What an acyl carrier protein asks of an antibody

The target here is an acyl carrier protein from the bacterium Collimonas, a member of a family of small proteins that carry growing acyl chains during fatty acid and polyketide synthesis. The chain shown may be one domain of a longer protein.

Target sequence: MSAADTTTIRIRERVLSILADELAHPGEPLDVYVPISALGADSLDAIELTMEVESELKISFSDDEWFAADMTAMQIVERVVAKVNAV

The binder is an antibody Fv, with its heavy chain marked H: and its light chain L:. Residues are counted straight along each chain, not by an antibody numbering scheme.

Starting design: VH: QVQLVQSGAEVKKPGSSVKVSCKASGGNFNSYIIGWVRQAPGQGLEWVGSVRPARGKTNYARKFQGRVTITADKSSNIAYMELTSLRFEDTAVYYCARGLSESEGPSRRSELQNMAVWGQGTTVTVSS VL: QSALTQPPSASGSPGQSVTISCTGTYNDVGRYDYVSWYQQHAGKVPKLMIFEVSKRPSGVPDRFSGSKSGNTASLTVSGLQAEDEADYYCSSPGSRATYRVFGGGTKLTVL

The two are predicted to dock like this:
């Protein structure tokens, strides 16, 4: 496993942990393949999650990169990984 | 037109509890955050905490952690702030406030960032 | 307890400009553009004057303007009028969008 692969895995785990803390039911794994709106999130939750990820990872998303409630957790993770790798 | 109407003034003894209500009318109650701010006589504004009515998610200022409970009743559009173990220093006007309506696009952050609508305030006096 | 530092008072003559500062940390003022300003006349509820550093709600005159540099946000009141005499508070969400901190407030006097 390369150093780049290890970094990507760590970012995915951190983002999924943030999402699970906000969206998962206690004792159940986060469903990463449904929109977060199906998990009870709305547009304000998506905005809050974007800001939490920015703070945790010390990154800044442009306006067109903000999370939306129709995104899945997997899509959010992919967006964050892409952002980190572009730095 | 969004309005926030709060319950009436309260006089309480030290060590007791108070529960202030904030009824929202107009707008979508579930699409915004209800914040609570207090102001002691002659003092500045102080954040108490907030609730997101849709999911019941709360955030409390550290100073109030363990003494405050903020809730929302989605069926009646009423938010509540309960403060326990009251002290003389808790004498203040307590306001509820909310941000702007839900929006899309670049300005959607403002729904989390501001308190555009304020209740009239509820005076809580802690006196023996 | 305020996490944002404002001068306790400011003053100006009618027609002049006054700037009120609000200094915080990187994580509450510097990093994000989420600073708001509130005006409170004596005995009244606070009124939102500025949000997102520099935006005005509908009905707020354009002589109220906001800016930010580093960890310091500023409210400028130009064309100062007697009715501008009030307390002014800055606010920021700190490290969480639903969590607010306030400045200690600035009493603006119109001379």
């Amino acid at each position: 496993m390369s150093a780049a692969d290890t970094t990507t895995i760590r970012i995915r785990e951190r983002v999924l942990s943030i999402l699970a803390d906000e969206l998962a039911h206690p004792g159940e794994p986060l469903d990463v393949y449904v929109p977060i709106s199906a998990l009870g999130a709305d547009s304000l939750d998506a905005i809050e999650l974007t800001m939490e990820v920015e703070s945790e990872l010390k990154i800044s998303f442009s306006d067109d990169e903000w999370f939306a409630a129709d995104m899945t957790a997997m899509q959010i993770v992919e967006r964050v990984v892409a952002k980190v790798n572009a730095v | 037109q969004v309005q926030l109407v709060q319950s009436g003034a309260e006089v309480k003894k030290p060590g007791s509890s108070v529960k202030v209500s904030c009824k929202a009318s107009g707008g979508n109650f579930n699409s915004y955050i209800i914040g609570w701010v207090r102001q002691a006589p002659g003092q500045g504004l102080e954040w108490v905490g907030s609730v997101r009515p849709a999911r019941g998610k709360t955030n409390y200022a550290r100073k109030f952690q363990g003494r405050v409970t903020i809730t929302a009743d989605k069926s009646s559009n009423i938010a509540y702030m309960e403060l326990t173990s009251l002290r003389f220093e808790d004498t203040a006007v307590y306001y509820c406030a909310r941000g702007l309506s839900e929006s899309e696009g670049p300005s959607r952050r403002s729904e989390l960032q501001n308190m555009a609508v304020w209740g009239q305030g509820t005076t809580v006096t802690v006196s023996s | 307890q305020s996490a944002l530092t404002q001068p306790p008072s400011a003053s100006g003559s009618p027609g002049q400009s006054v700037t009120i500062s609000c200094t915080g940390t990187y994580n509450d003022v510097g990093r994000y553009d989420y600073v708001s300003w509130y005006q409170q006349h004596a005995g009244k509820v606070p009124k939102l004057m500025i949000f997102e550093v520099s935006k005005r709600p509908s009905g707020v005159p354009d002589r109220f303007s906001g800016s930010k540099s580093g960890n310091t946000a500023s409210l400028t009141v130009s064309g100062l009028q007697a009715e501008d005499e009030a307390d002014y508070y800055c606010s920021s969400p700190g490290s969480r969008a639903t969590y607010r901190v306030f400045g200690g407030g600035t009493k603006l006097t119109v001379l």

The site is mostly helical and strongly acidic. Asp42, Asp45, Glu48, Glu52, Glu54, Glu56 and Asp63 supply negative charge, while Leu44, Ile47, Met51 and Trp66 offer greasy patches between them. Lys58 is a lone positive charge near one edge. The starting antibody meets this surface with arginines and a lysine from the heavy chain, plus a light-chain patch around L:Tyr34 and L:Ala97. All structures and outcomes here are computed; nothing was measured in a lab. Each trial is judged against the working design, meaning the best one so far.

Suppose someone swapped in L:Ala97 to Val. In the third light-chain loop, the alanine touches the target's Glu48 and Met51. Would that be an upgrade for binding? Yes, a predicted upgrade, and the valine is carried forward. It keeps both contacts, reaches Glu52 as well, and its backbone gains a hydrogen bond to Glu52. The larger nonpolar side chain probably covers more of this patch.

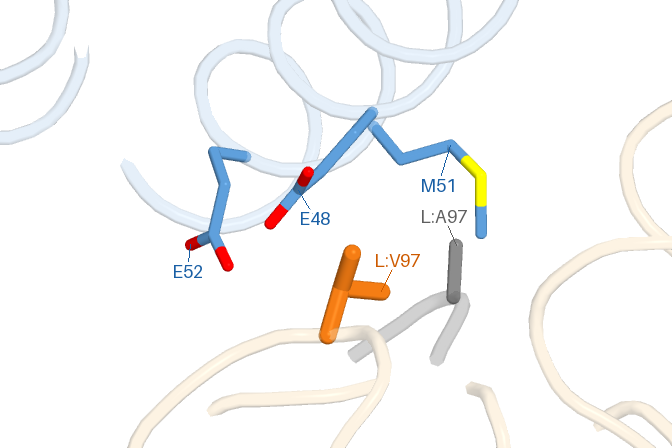
L:Ala97 to Val beside the target's Glu48, Met51 and Glu52, with the old side chain in gray, the new one in orange and target residues in blue. In every panel, a dashed line is a polar contact in that particular model; the description keeps to bonds found in a majority of the models.

What is the verdict on four swaps together: H:Lys57 to Thr, H:Arg109 to Trp, H:Leu112 to Val and L:Val97 to Trp? The lysine pairs with the target's Glu22 and Asp45, and the arginine with Glu54. H:Leu112 lies among Leu44, Ile47, Glu48 and Met51, while L:Val97 holds the contacts just described. Detrimental, by a large predicted margin, so the working design stands. The model can't place the variant reliably, so its new contacts can't be read. Losing two positive charges against an acidic surface may contribute, but the four effects can't be separated.

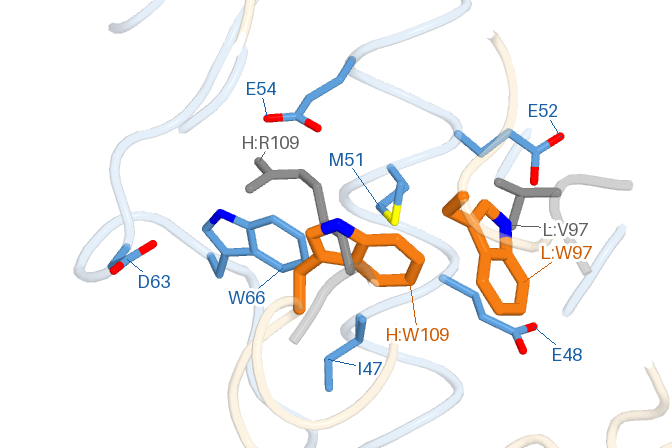
H:Arg109 to Trp and L:Val97 to Trp, drawn with the target's Ile47, Glu48, Met51, Glu52, Glu54, Asp63 and Trp66.

Is a variant with H:Arg55 to Ser, L:Thr98 to Ser, L:Tyr99 to Ile and L:Arg100 to Lys likely to gain or lose affinity for the target? H:Arg55 reaches the backbone of Gly40 and lies against Asp42; L:Thr98 rests on Glu48; the other two have no steady contact. Likely to gain affinity, the model says, and all four swaps join the working design. H:Ser55 now hydrogen-bonds to Asp42, and L:Ser98 to Glu48. Small hydroxyl side chains suit acidic neighbors, which may help, though no single swap can claim the gain.

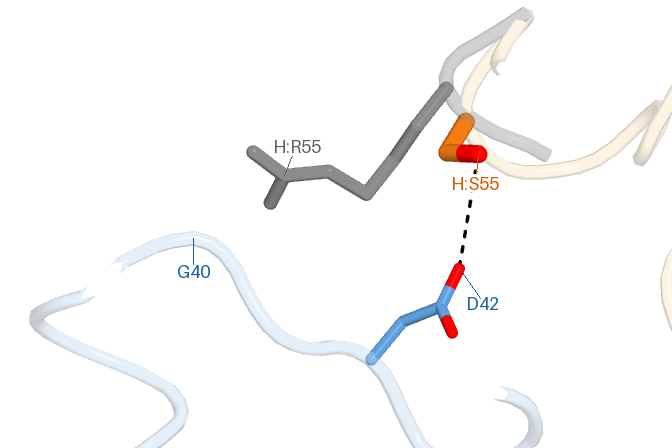
H:Arg55 to Ser near the target's Gly40 and Asp42.

Claim: with H:Lys57 to Val, the variant is a better binder than the working design. The lysine, in the second heavy-chain loop, forms a salt bridge with the target's Asp45 and a hydrogen bond to the backbone of Gly40. Agree or disagree? Disagree; it is predicted to bind far worse, and the lysine stays. Valine finds no steady contact. It has neither charge nor polar group to replace what was lost, which is the likely reason.

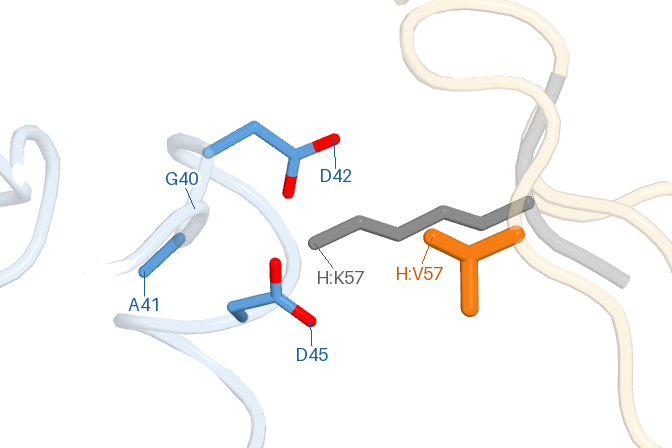
H:Lys57 to Val, with the target's Gly40, Ala41, Asp42 and Asp45.

I need a binder at least as good as the working design. Does H:Arg108 to Leu clear that bar? The arginine rests against the target's Ile47 and Trp66. No, it is predicted to fall short, and the arginine is kept. Leucine touches the same two residues, so lost packing there is not the explanation. Nearby, H:Arg109 gains a salt bridge with Asp63 but loses its bond to Ser60, and H:Glu111 leaves Leu44. Giving up a positive charge near so many acids may also cost something.

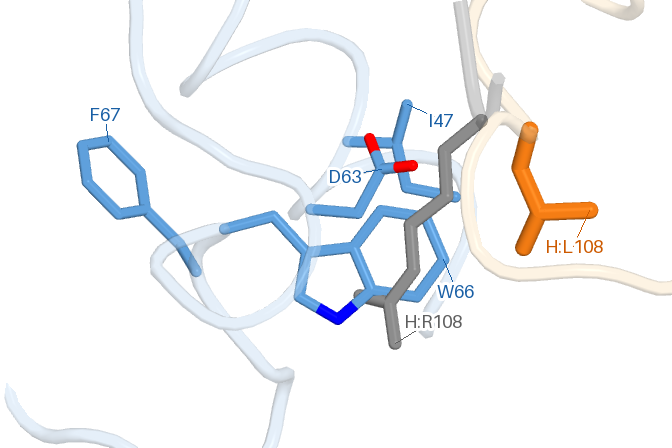
H:Arg108 to Leu beside the target's Ile47, Asp63, Trp66 and Phe67.

Please excuse the basic question, but what does L:Arg31 to Lys do to affinity for the target? The arginine, in the first light-chain loop, pairs with Glu52 and Glu56, lies against Ser55, and makes a backbone hydrogen bond to Lys58. It leaves affinity about where it was, by prediction, and the working design keeps its arginine. Lysine reproduces every one of those contacts, presumably because it carries the same positive charge.

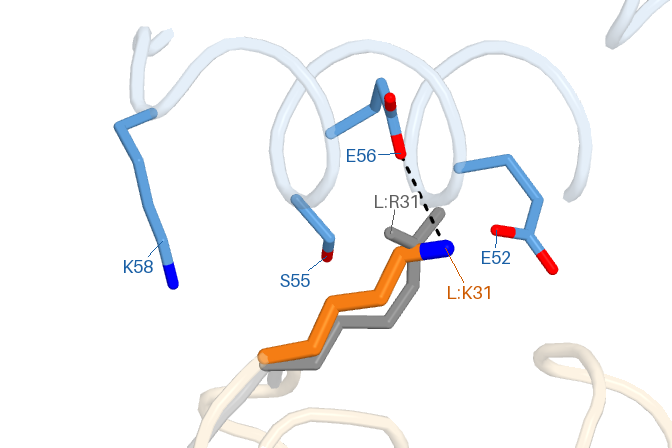
L:Arg31 to Lys near the target's Glu52, Ser55, Glu56 and Lys58.

Suppose someone swapped in H:Tyr32 to Ser, H:Arg52 to Gln, L:Arg31 to Lys and L:Tyr34 to Asn, all at once. H:Tyr32 only grazes the target's Leu44. H:Arg52 lies along Leu44 and pairs with Asp45 and Glu48, while L:Tyr34 rests on Met51 and hydrogen-bonds to its backbone and to Glu54. Would that be an upgrade? No, a steep predicted downgrade, and none of it is kept. The pose is too uncertain to read. L:Arg31 to Lys was harmless alone, so suspicion falls on the other three, perhaps including the lost charge at H:Arg52.

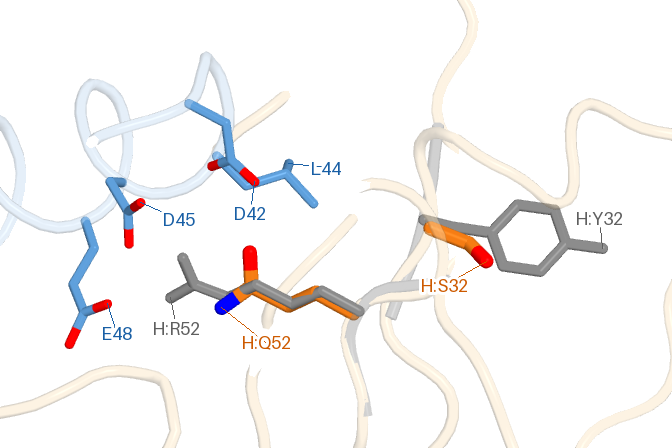
H:Arg52 to Gln and H:Tyr32 to Ser, laid onto the earlier design's pose, with the target's Asp42, Leu44, Asp45 and Glu48.

Back at one position, what is the verdict on L:Arg31 to Gln, given the arginine's salt bridges to Glu52 and Glu56? Detrimental, the model predicts, so arginine remains. Glutamine keeps the backbone hydrogen bond to Lys58 but loses both salt bridges and the contact with Ser55. It is polar but uncharged, and that is probably what hurts, since lysine held its ground here.

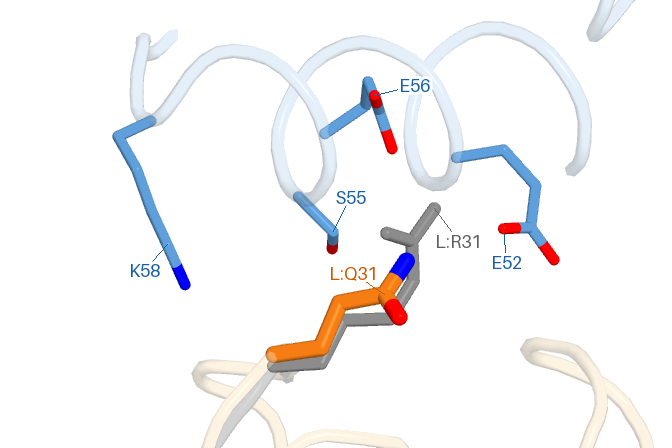
L:Arg31 to Gln, with the target's Glu52, Ser55, Glu56 and Lys58.

Is a variant with H:Tyr32 to Ile, H:Arg52 to Gln, H:Glu111 to Asp and L:Arg31 to Leu likely to gain or lose affinity? The two arginines hold the salt bridges already described, and H:Tyr32 and H:Glu111 both touch the target's Leu44. Likely to lose affinity, and a great deal of it by prediction; the working design is unchanged. There is no trustworthy pose to inspect. Two positive charges disappear from an acidic site, which may matter, but the blame can't be divided.

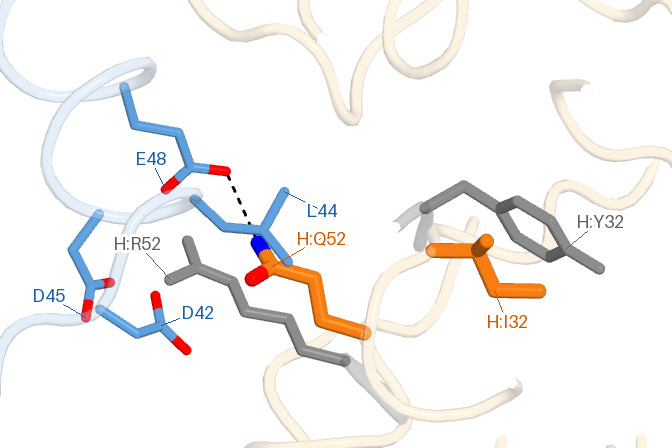
H:Arg52 to Gln and H:Tyr32 to Ile near the target's Asp42, Leu44, Asp45 and Glu48.

Claim: H:Met115 to Phe makes a better binder than the working design. This methionine sits in the third heavy-chain loop and has no steady contact with the target. Agree or disagree? Agree, it is predicted to bind better, and the phenylalanine is carried forward. It doesn't touch the target either. Instead, H:Ser110 now meets Met51, and H:Gln113 hydrogen-bonds to Glu48, while H:Arg109 gives up its salt bridge with Glu54. Perhaps the bulkier aromatic ring helps the loop settle differently, but the contacts alone don't prove it.

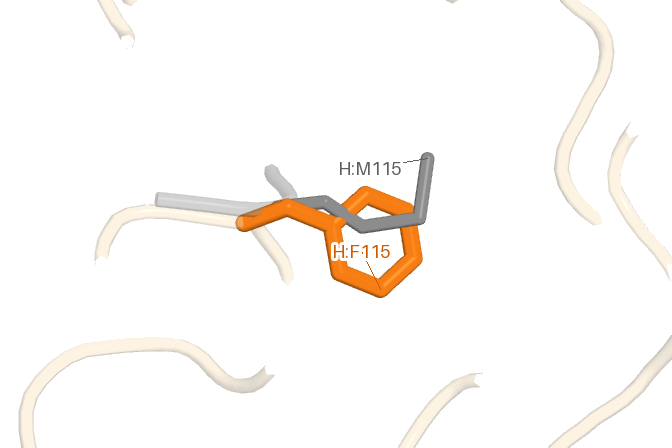
H:Met115 to Phe, with no target residue close enough to be drawn.

I still need a binder at least as good as the working design. Does the combination of H:Ser110 to Asn, L:Gly30 to Asp, L:Val97 to Asn and L:Ser98 to Leu clear that bar? H:Ser110 touches the target's Met51, L:Gly30 makes a backbone hydrogen bond to Lys58, L:Val97 covers Glu48, Met51 and Glu52, and L:Ser98 brushes Glu48. No, it is predicted to fall far short, and all four are dropped. The model offers no dependable pose. A polar side chain in place of L:Val97 may suit Met51 poorly, but any of the four could be responsible.

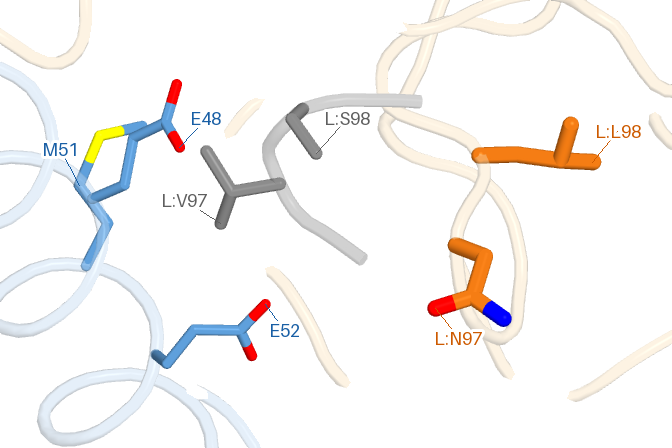
L:Val97 to Asn and L:Ser98 to Leu, laid onto the earlier design's pose, with the target's Glu48, Met51 and Glu52.

Another basic question: what does H:Ser31 to Thr do to affinity for the target? The serine, in the first heavy-chain loop, makes only a faint contact with Leu44. It reduces it, by prediction, so serine stays. Threonine loses that touch. Farther off, H:Ser110 leaves Met51 and H:Gln113 no longer lies against Glu48, while H:Arg109 regains Met51 and Glu54. Why so small a change should do this isn't clear from the contacts.

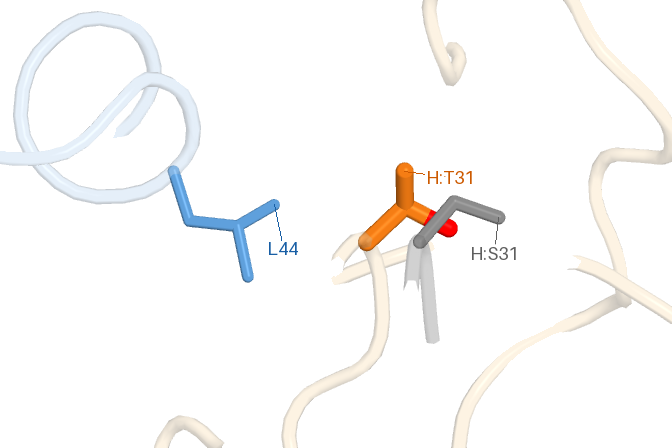
H:Ser31 to Thr beside the target's Leu44.

Suppose someone swapped in H:Gln113 to Thr. The glutamine hydrogen-bonds to the target's Glu48 and rests on Glu48 and Met51. Would that be an upgrade for binding? No, a predicted downgrade, and the glutamine is retained. Threonine merely skims Met51, probably because its side chain is shorter. H:Arg109 picks up a salt bridge with Glu54, but evidently not enough to compensate in the model.

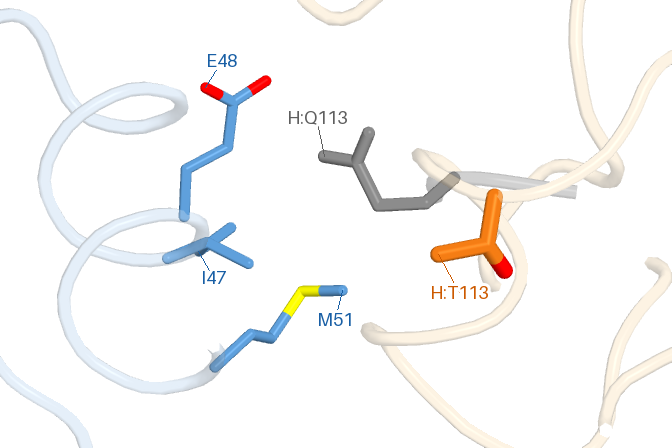
H:Gln113 to Thr near the target's Ile47, Glu48 and Met51.

What is the verdict on its neighbor, H:Asn114 to Gly, where the asparagine has no steady contact with the target? Detrimental, with a large predicted loss, so asparagine is kept. The variant's pose is unreliable, and the old contacts don't explain the drop. Glycine is the most flexible residue, so a looser loop is one possibility.

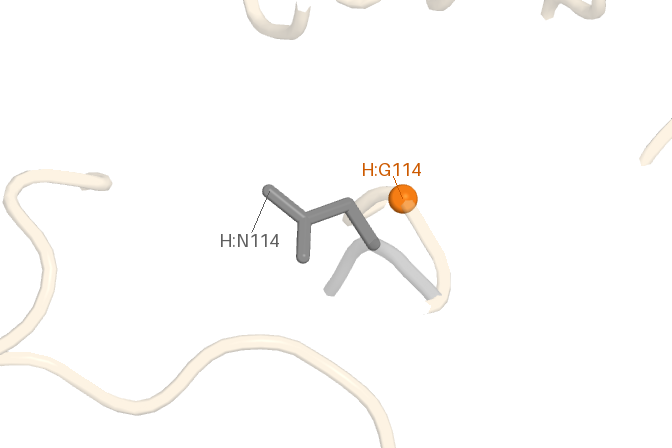
H:Asn114 to Gly, laid onto the earlier design's pose, with no target residue close enough to be drawn.

Is the L:Val97 to Pro variant likely to gain or lose affinity? The valine touches Glu48, Met51 and Glu52 and makes a backbone hydrogen bond to Glu52. Likely to lose affinity, and heavily, by prediction; valine stays in place. Proline touches the same three residues, but the backbone hydrogen bond is gone, and so are H:Gln113's contacts with Glu48. Proline's ring limits what its backbone can do, which probably accounts for part of the loss.

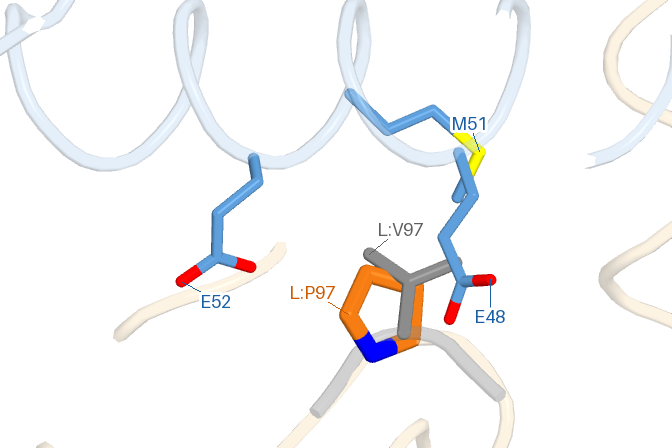
L:Val97 to Pro, with the target's Glu48, Met51 and Glu52.

Claim: L:Arg31 to Tyr gives a better binder than the working design. The arginine still pairs with Glu52 and Glu56 and keeps its backbone hydrogen bond to Lys58. Agree or disagree? Disagree; it is predicted to bind far worse, and arginine remains. The new pose can't be trusted in detail, but tyrosine can't supply the positive charge those two glutamates were paired with.

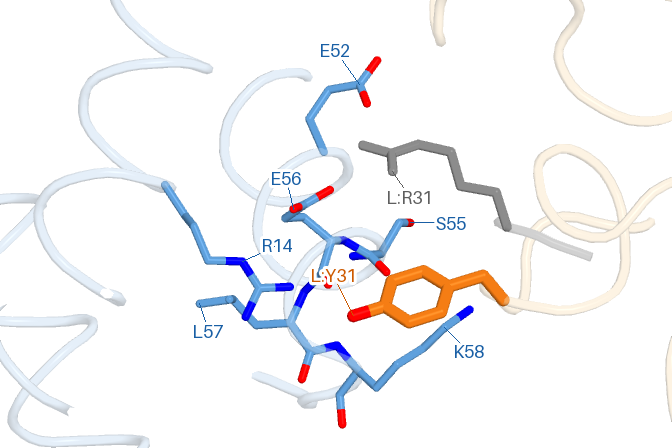
L:Arg31 to Tyr, laid onto the earlier design's pose, with the target's Arg14, Glu52, Ser55, Glu56, Leu57 and Lys58.

The best design overall is therefore the one that took in H:Met115 to Phe. It also carries H:Arg55 to Ser, L:Ala97 to Val, L:Thr98 to Ser, L:Tyr99 to Ile and L:Arg100 to Lys, and is predicted to bind far better than the start.

Final design: VH: QVQLVQSGAEVKKPGSSVKVSCKASGGNFNSYIIGWVRQAPGQGLEWVGSVRPASGKTNYARKFQGRVTITADKSSNIAYMELTSLRFEDTAVYYCARGLSESEGPSRRSELQNFAVWGQGTTVTVSS VL: QSALTQPPSASGSPGQSVTISCTGTYNDVGRYDYVSWYQQHAGKVPKLMIFEVSKRPSGVPDRFSGSKSGNTASLTVSGLQAEDEADYYCSSPGSRVSIKVFGGGTKLTVL

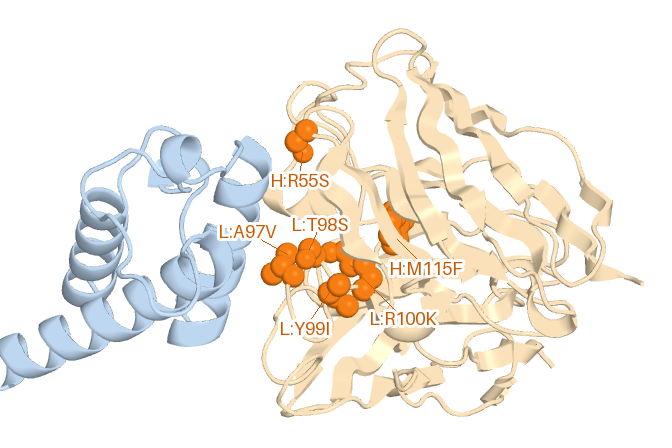
The whole final complex, with the target in pale blue, the binder in pale orange, and the side chains that differ from the start as orange spheres.

What does this target want from a binder? Above all, the predictions favor positive charge set against its acids. H:57 should stay lysine, facing Asp45; valine there is costly. L:31 needs a positive side chain for Glu52 and Glu56: arginine and lysine are about equal, glutamine is worse and tyrosine much worse. H:108 favors arginine over leucine. H:52 probably wants its arginine too, though glutamine was only tried there alongside other swaps.

Between the charges, L:97 wants a modest nonpolar residue against Met51. Valine beats alanine, and proline is one to avoid; tryptophan and asparagine appeared only in failed combinations. H:113 favors glutamine, which is long and polar enough to meet Glu48. H:55 tolerates serine in place of arginine, at least in the company it arrived in, so not every positive charge is essential.

Lastly, residues that don't touch the target still count. The predictions favor phenylalanine at H:115, asparagine rather than glycine at H:114, and serine rather than threonine at H:31, where contact is faint at best. The heavy chain's third loop seems sensitive throughout, so changes there are best tried one at a time.